The starting design is a 124-residue nanobody that lies across the strands of a bacterial YwqK family antitoxin and against an adjoining loop.

Target sequence: MNHLLFYFLLSISILFSENRNIVHTEIYYNGNIKSITNHVKHGKGIRKWSHEEYDIDGNKHGAWIGWDENGLMSYETVWEFGIYRQYREWHSNGEKKLIMKYDKEGNLTLFKKWNEEGKELVEDLSLHDH

Starting nanobody: QVQLQESGGGLVQTGGSLRLSCKASGRTDGIYAMAWSRQAPGKQREFVASIFLSIGKTYYSGSVKGRFTVSRDNAKETVYLQMNDLKPEDSAVYYCAAKALRIPGGRLRQNAYWGRGTQVTVSS

Structure prediction before any mutation:
Amino acid sequence: MNHLLFYFLLSISILFSENRNIVHTEIYYNGNIKSITNHVKHGKGIRKWSHEEYDIDGNKHGAWIGWDENGLMSYETVWEFGIYRQYREWHSNGEKKLIMKYDKEGNLTLFKKWNEEGKELVEDLSLHDH
Amino acid sequence: QVQLQESGGGLVQTGGSLRLSCKASGRTDGIYAMAWSRQAPGKQREFVASIFLSIGKTYYSGSVKGRFTVSRDNAKETVYLQMNDLKPEDSAVYYCAAKALRIPGGRLRQNAYWGRGTQVTVSS
Repeated sequence: MNHLLFYFLLSISILFSENRNIVHTEIYYNGNIKSITNHVKHGKGIRKWSHEEYDIDGNKHGAWIGWDENGLMSYETVWEFGIYRQYREWHSNGEKKLIMKYDKEGNLTLFKKWNEEGKELVEDLSLHDH
Repeated sequence: QVQLQESGGGLVQTGGSLRLSCKASGRTDGIYAMAWSRQAPGKQREFVASIFLSIGKTYYSGSVKGRFTVSRDNAKETVYLQMNDLKPEDSAVYYCAAKALRIPGGRLRQNAYWGRGTQVTVSS
């Protein structure tokens, strides 16, 4: 008996395959999509290229991720019950590039950028006014 | 293009039984789950039961667990809801839904289809 089959009572996983595309889905008990992870076959390997999450009512929720052709994370958005909270980007060398954070009213609360060497790009705000 | 046709609703006394049917027709490939929901006047639609067709796994709301049973025929074109020990609070319009996933051209497409509903009335 495979004991792992009895530990997933709250959601169901479904795998789809067509040509080089493989889609792994997780499904809530009510049949609504919980997550979608897209893969593509590449040589002998399998690569992720996108990931999406939802709450049980179908709103965007959790992490929404894209990967580049080398398997490195390229971008991420973070959602809470349909509300956009965060955006991150990476350079193709894997160094962080951009982060933006938002409050629940949609106001930008954090903005930072870095170059490909990992150096933060900051303006001198001491001249910014009043 | 999936059509859902519900049947089997009606008037029944407290403690009685009814069996609802939902037949799916049209483009039924890709349907992975079918579900029953209900809505009483002035209330939000609520989940009743579901069945995942490939593995036969079923789920029930707490209010109906042990009294209702969802099942399917061998061809998987029809799902049933057997309702036993009915109570006045089970009175509602019962809706069938079908959920489908397809990957046309490698892109995931999700669809939900709903029936028109069938009335169940439980008299005291």

All structures and binding effects here are predictions, as no binder was made or assayed. Numbering is sequential along each chain, not by an antibody scheme.

On the strands, binder Tyr32 (CDR1), Phe52 and Ile55 (CDR2) cover target Ile12, Ile14 and Ile27, while CDR3 spreads over target Phe16, Val23 and Ile36. Binder Tyr32, Ser50 and Lys99 form hydrogen bonds with the target loop spanning Tyr28 to Ile33. Each mutant is built on, and compared with, the baseline, meaning the best design so far.

The first mutant, with isoleucine in place of Lys99 in CDR3, ranks far worse. The lysine rests against target Gly31 and hydrogen-bonds to target Asn32 and the Asn30 backbone. An isoleucine side chain can form neither bond, which probably explains why the mutant cannot be placed reliably on the target.

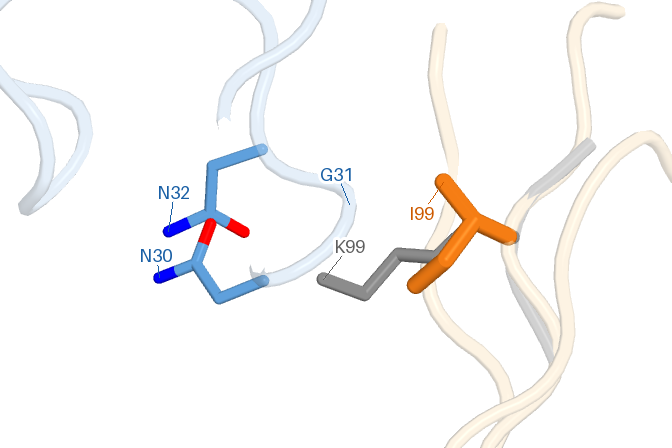
Isoleucine (orange) in place of Lys99 (gray), overlaid on the baseline pose, with target Asn30, Gly31 and Asn32 (blue). Dashes in these pictures mark polar contacts in a single prediction; the discussion ignores those that don't recur across predictions.

With leucine in place of both Tyr59 (CDR2) and Gly106 (CDR3), the design ranks far worse. Tyr59 lies against target Tyr29 and bonds to the backbone of target Leu9; Gly106 grazes target Glu18 and Asn21. The mutant's pose is uncertain, and either the missing hydroxyl or crowding at position 106 could be responsible.

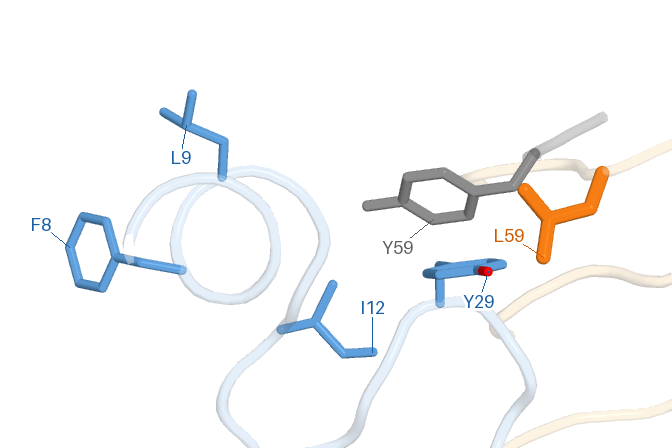
Leucine in place of Tyr59, near target Leu9, Ile12 and Tyr29.

Combining methionine in place of Phe52, tryptophan in place of Ile55 and valine in place of Leu101 ranks worse. The original CDR2 pair shares target Ile12, and Leu101 in CDR3 covers target Phe16, Thr25 and Ile33. All three stay hydrophobic, yet no dependable pose emerges, suggesting that shape also matters.

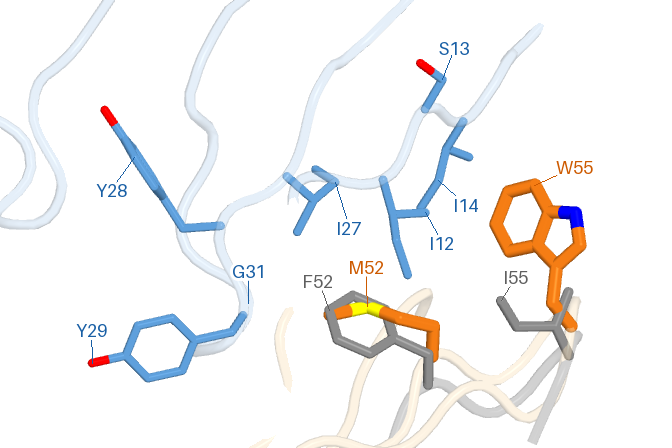
Methionine in place of Phe52 and tryptophan in place of Ile55, near target Ile12 and Ile27.

Histidine in place of Gln110 in CDR3 ranks better and is carried forward. Both side chains touch target Ile33, so the contacts leave the gain unexplained, although a flat ring may sit more snugly there than a flexible amide.

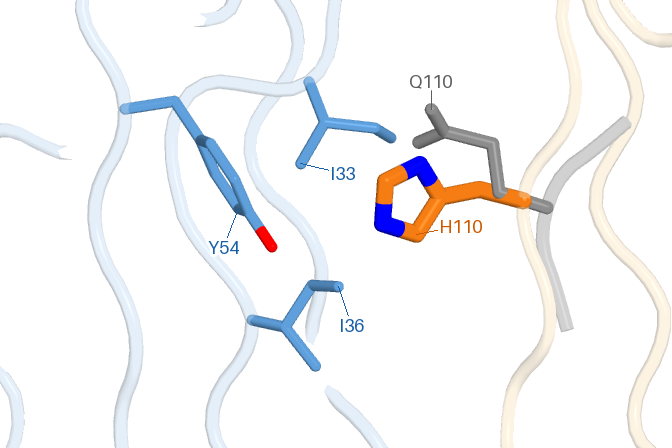
Histidine in place of Gln110, with target Ile33, Ile36 and Tyr54.

A mutant with isoleucine in place of Tyr32, lysine in place of Ile103 and phenylalanine in place of Leu108 ranks far worse. Isoleucine cannot reproduce the bond from Tyr32 to the target's Gly31 backbone. The CDR3 replacements add charge and bulk where aliphatic side chains meet target Phe16. With the pose unresolved, any of the three may contribute.

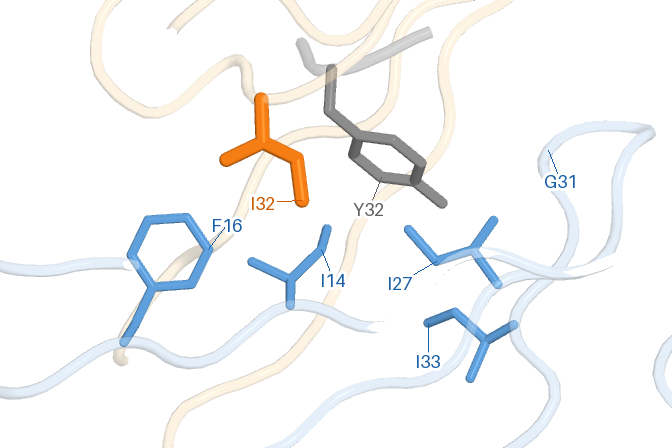
Isoleucine in place of Tyr32, beside target Ile14, Ile27 and Gly31.

Glutamate in place of Ala100, together with proline in place of Leu108, ranks better, and both enter the baseline. Position 100 has no lasting target contact either way. The proline keeps target Val23 and Ile36 and trades Phe16 for Asn38. Binder Tyr32 gains target Phe16, binder Ile103 reaches target Asn21, and the binder's Gly106 backbone bonds to that same asparagine, though binder Leu101 loses target Ile33. Proline may stiffen CDR3 into a suitable shape, but its effect is not isolated.

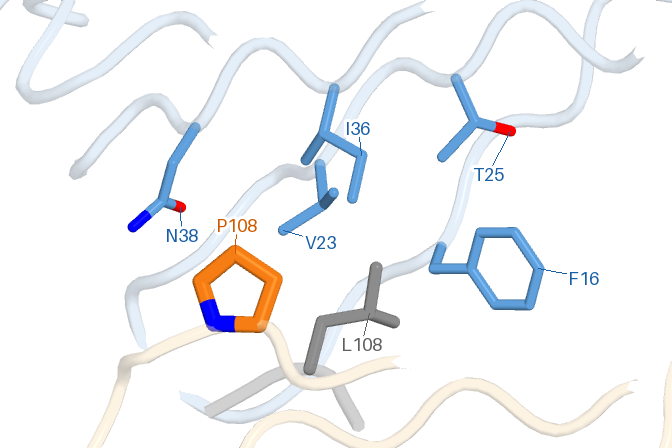
Proline in place of Leu108, with target Phe16, Val23, Ile36 and Asn38.

Tyrosine in place of Ser50, tryptophan in place of Phe52 and glutamine in place of Pro108 together rank far worse. Ser50 bonds to the backbone of target Tyr29, and Phe52 fits against target Ile12, Ile14 and Ile27. No clear pose results; larger rings may overfill this CDR2 site, or losing proline may loosen CDR3.

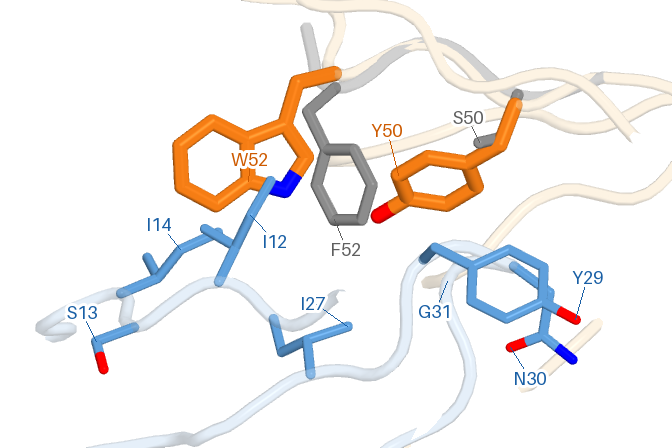
Tyrosine in place of Ser50 and tryptophan in place of Phe52, overlaid on the baseline pose near target Ile27 and Tyr29.

The next mutant carries serine in place of Asp29, valine in place of Met34 and aspartate in place of Ala112. It ranks better and becomes the baseline. Neither CDR1 position, 29 or 34, steadily touches the target before or after. In CDR3, Asp112 just brushes target Asn32, and Ile103 gains target Ser17. These small shifts do not clearly account for the result.

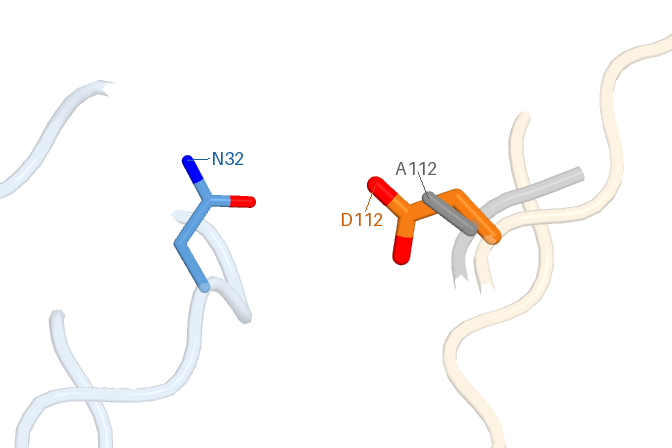
Aspartate in place of Ala112, beside target Asn32.

With methionine in place of Tyr32, tyrosine in place of Phe52 and tryptophan in place of Asp112, the ranking is far worse. The replacements remove the group that bonds to target Gly31, bring a hydroxyl to the target's isoleucine cluster and add bulk near target Asn32. Any could underlie the lack of a trustworthy pose.

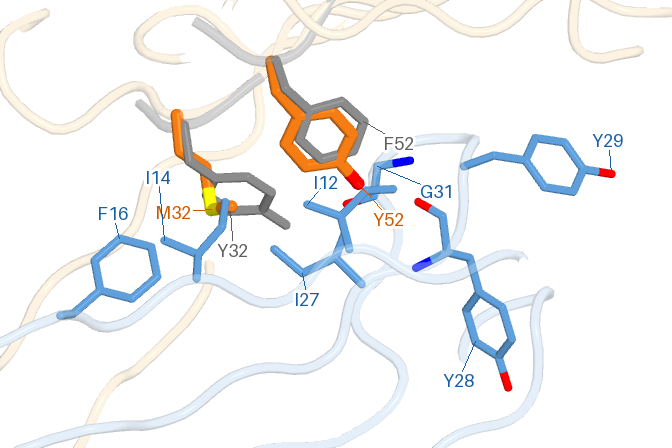
Methionine in place of Tyr32 and tyrosine in place of Phe52, overlaid on the baseline pose near target Ile14, Ile27 and Gly31.

Valine in place of Tyr32, paired with histidine in place of Tyr59, ranks far worse. In the baseline, Tyr32 spans target Ile14, Phe16, Ile27 and Ile33, while Tyr59 covers target Ile12 and Tyr29. The smaller side chains probably bury less of this hydrophobic surface, though their placement is uncertain.

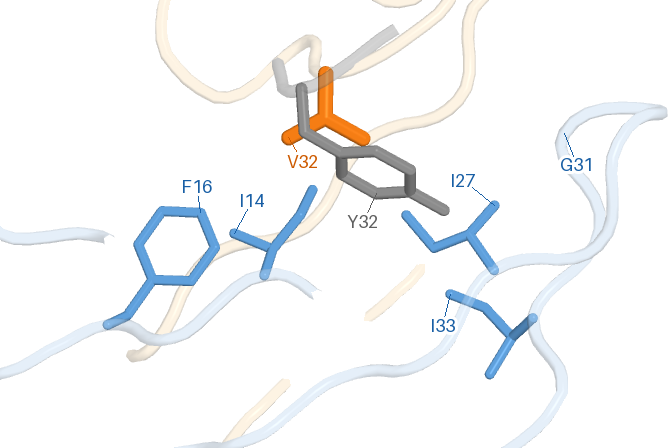
Valine in place of Tyr32, with target Ile14, Phe16, Ile27 and Ile33.

Putting threonine in place of Lys57 and tyrosine in place of Pro108 gives a mutant that ranks worse. Position 57, in CDR2, makes no steady contact in either form. Tyr108 gains a hydrogen bond to target Glu52 but leaves target Val23, and the binder's Gly106 backbone loses its bonds to target Asn21 and Asn38. The new bond apparently does not compensate for disturbing CDR3.

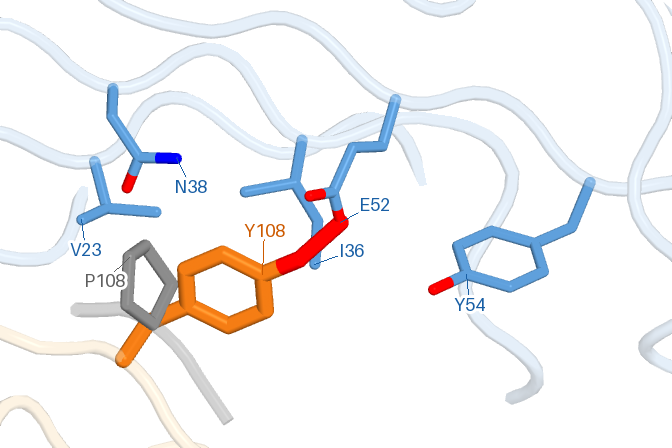
Tyrosine in place of Pro108, with target Val23, Ile36, Asn38 and Glu52.

Methionine in place of Tyr32, valine in place of Ile55 and isoleucine in place of Leu101 jointly rank far worse. In the baseline, Ile55 only skims target Ile12, and Leu101 leans on target Phe16. The mutant has no settled pose. Loss of the well-connected tyrosine is a plausible cause, but cannot be separated from the other replacements.

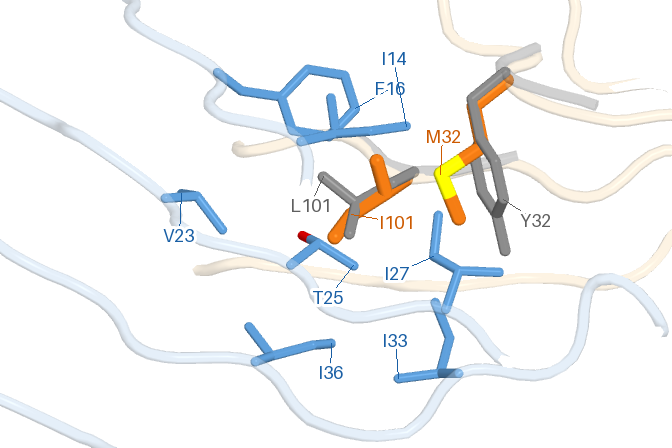
Methionine in place of Tyr32 and isoleucine in place of Leu101, around target Phe16, Ile27 and Ile33.

On its own, leucine in place of Phe52 ranks worse. Leucine holds target Ile12 and Ile27 but no longer reaches Ile14, and binder Ile103 loses target Ser17. The broader phenyl ring seems better able to bridge all three isoleucines.

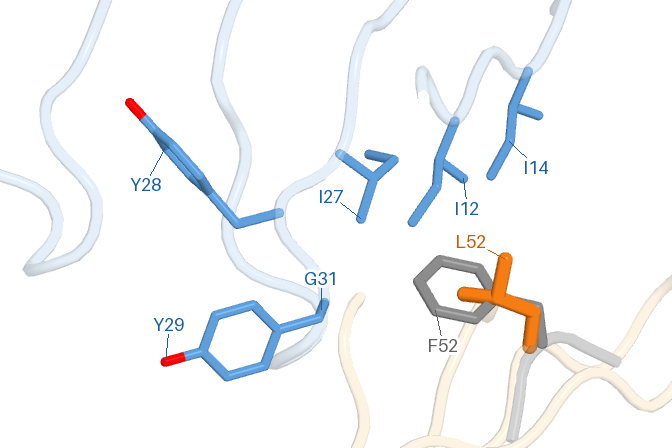
Leucine in place of Phe52, with target Ile12, Ile14 and Ile27.

A mutant bearing serine in place of Tyr32 and isoleucine in place of Leu101 ranks far worse. Ser32 has no lasting contact, while Ile101 keeps target Phe16 and picks up Ile27 and Ile33. Binder Lys57 and Tyr59 gain target Ile12 and Leu10, respectively, but CDR3 loses its hold on target Asn21 and its backbone bond to target Asn38. Added packing elsewhere appears not to offset these losses.

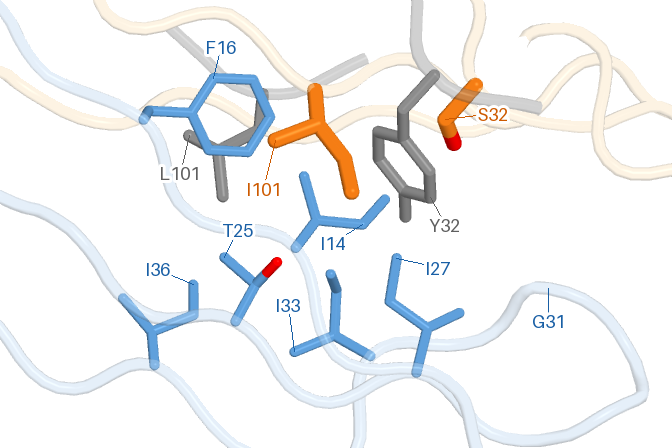
Serine in place of Tyr32 and isoleucine in place of Leu101, with target Phe16, Ile27, Gly31 and Ile33.

With lysine in place of Tyr59, tryptophan in place of Leu101 and asparagine in place of Asp112, the design ranks far worse. Lysine brings charge to a ring's position against target Ile12 and Tyr29, tryptophan may crowd target Phe16, and asparagine removes a charge near target Asn32. No reliable pose is available to distinguish these effects.

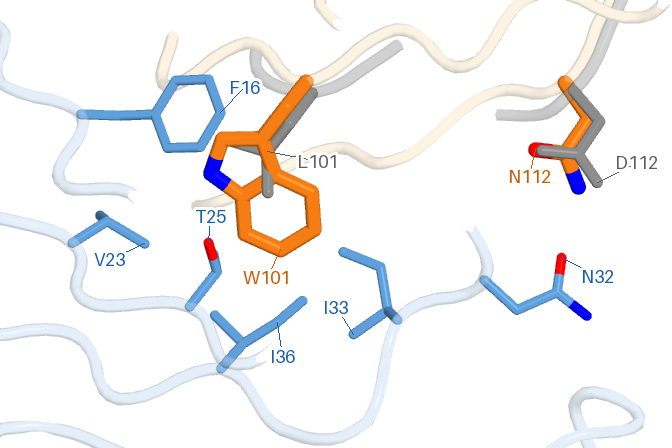
Tryptophan in place of Leu101 and asparagine in place of Asp112, overlaid on the baseline pose near target Phe16 and Asn32.

Tryptophan in place of Tyr32, as a single replacement, ranks far worse. It touches the same four hydrophobic target residues and also target Gly31, but the hydrogen bond to that glycine's backbone disappears. Binder Tyr59 gains target Leu10, and binder Ile103 loses target Ser17. Because the packing survives, the result suggests that the tyrosine's hydroxyl matters beyond its aromatic ring.

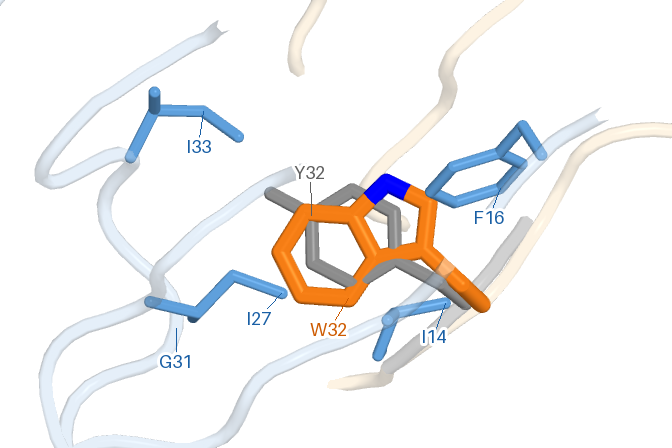
Tryptophan in place of Tyr32, with target Ile14, Phe16, Ile27, Gly31 and Ile33.

Glycine in place of Ser50 ranks far worse. The bond to the target's Tyr29 backbone is gone, and the nanobody adopts a different pose, with Gly50 in glancing contact with target Leu125. The small serine probably helps fix the binder's position on the loop.

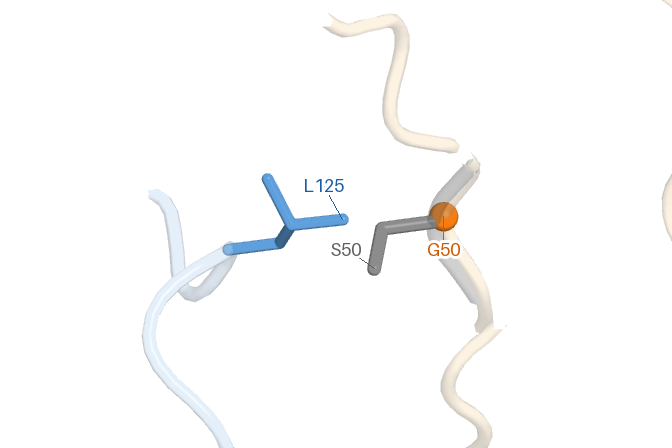
Glycine in place of Ser50, near target Leu125, with the baseline binder overlaid on the mutant's pose.

The best design overall ranks far better than the start, and its predicted interface is confident. It retains the replacements that introduced Ser29, Val34, Glu100, Pro108, His110 and Asp112.

Final nanobody: QVQLQESGGGLVQTGGSLRLSCKASGRTSGIYAVAWSRQAPGKQREFVASIFLSIGKTYYSGSVKGRFTVSRDNAKETVYLQMNDLKPEDSAVYYCAAKELRIPGGRPRHNDYWGRGTQVTVSS

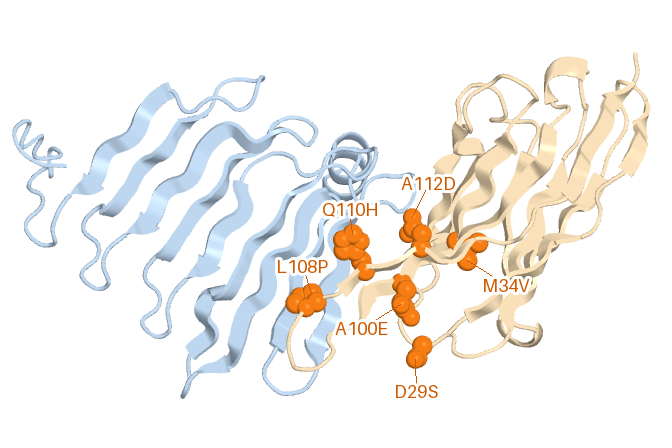
The final complex, with the target pale blue, the binder pale orange and side chains that differ from the start as orange spheres.

The predictions favor a binder that hydrogen-bonds to the target loop while covering the hydrophobic strands. Single replacements most clearly support tyrosine at binder position 32, bonding to target Gly31; serine at 50, bonding to target Tyr29; and lysine at 99, bonding to target Asn32. Phenylalanine at 52 is preferred to leucine over the isoleucine cluster. Binder Tyr59 and the unvaried framework Phe47 add aromatic packing against target Tyr29.

In CDR3, the favored design has aliphatic Leu101 and Ile103 on target Phe16, Gly106 bonding through its backbone to target Asn21 and Asn38, and compact Pro108 on target Val23 and Ile36, although these positions are varied only in combination. Histidine is favored at 110, where in the final complex it meets target Ile33 and Ile36 and bonds to target Tyr54. For predicted binding, the main thing to avoid is removing a hydrogen bond to the loop, even when packing is preserved. Less certainly, the predictions also disfavor added bulk or charge at the hydrophobic contacts.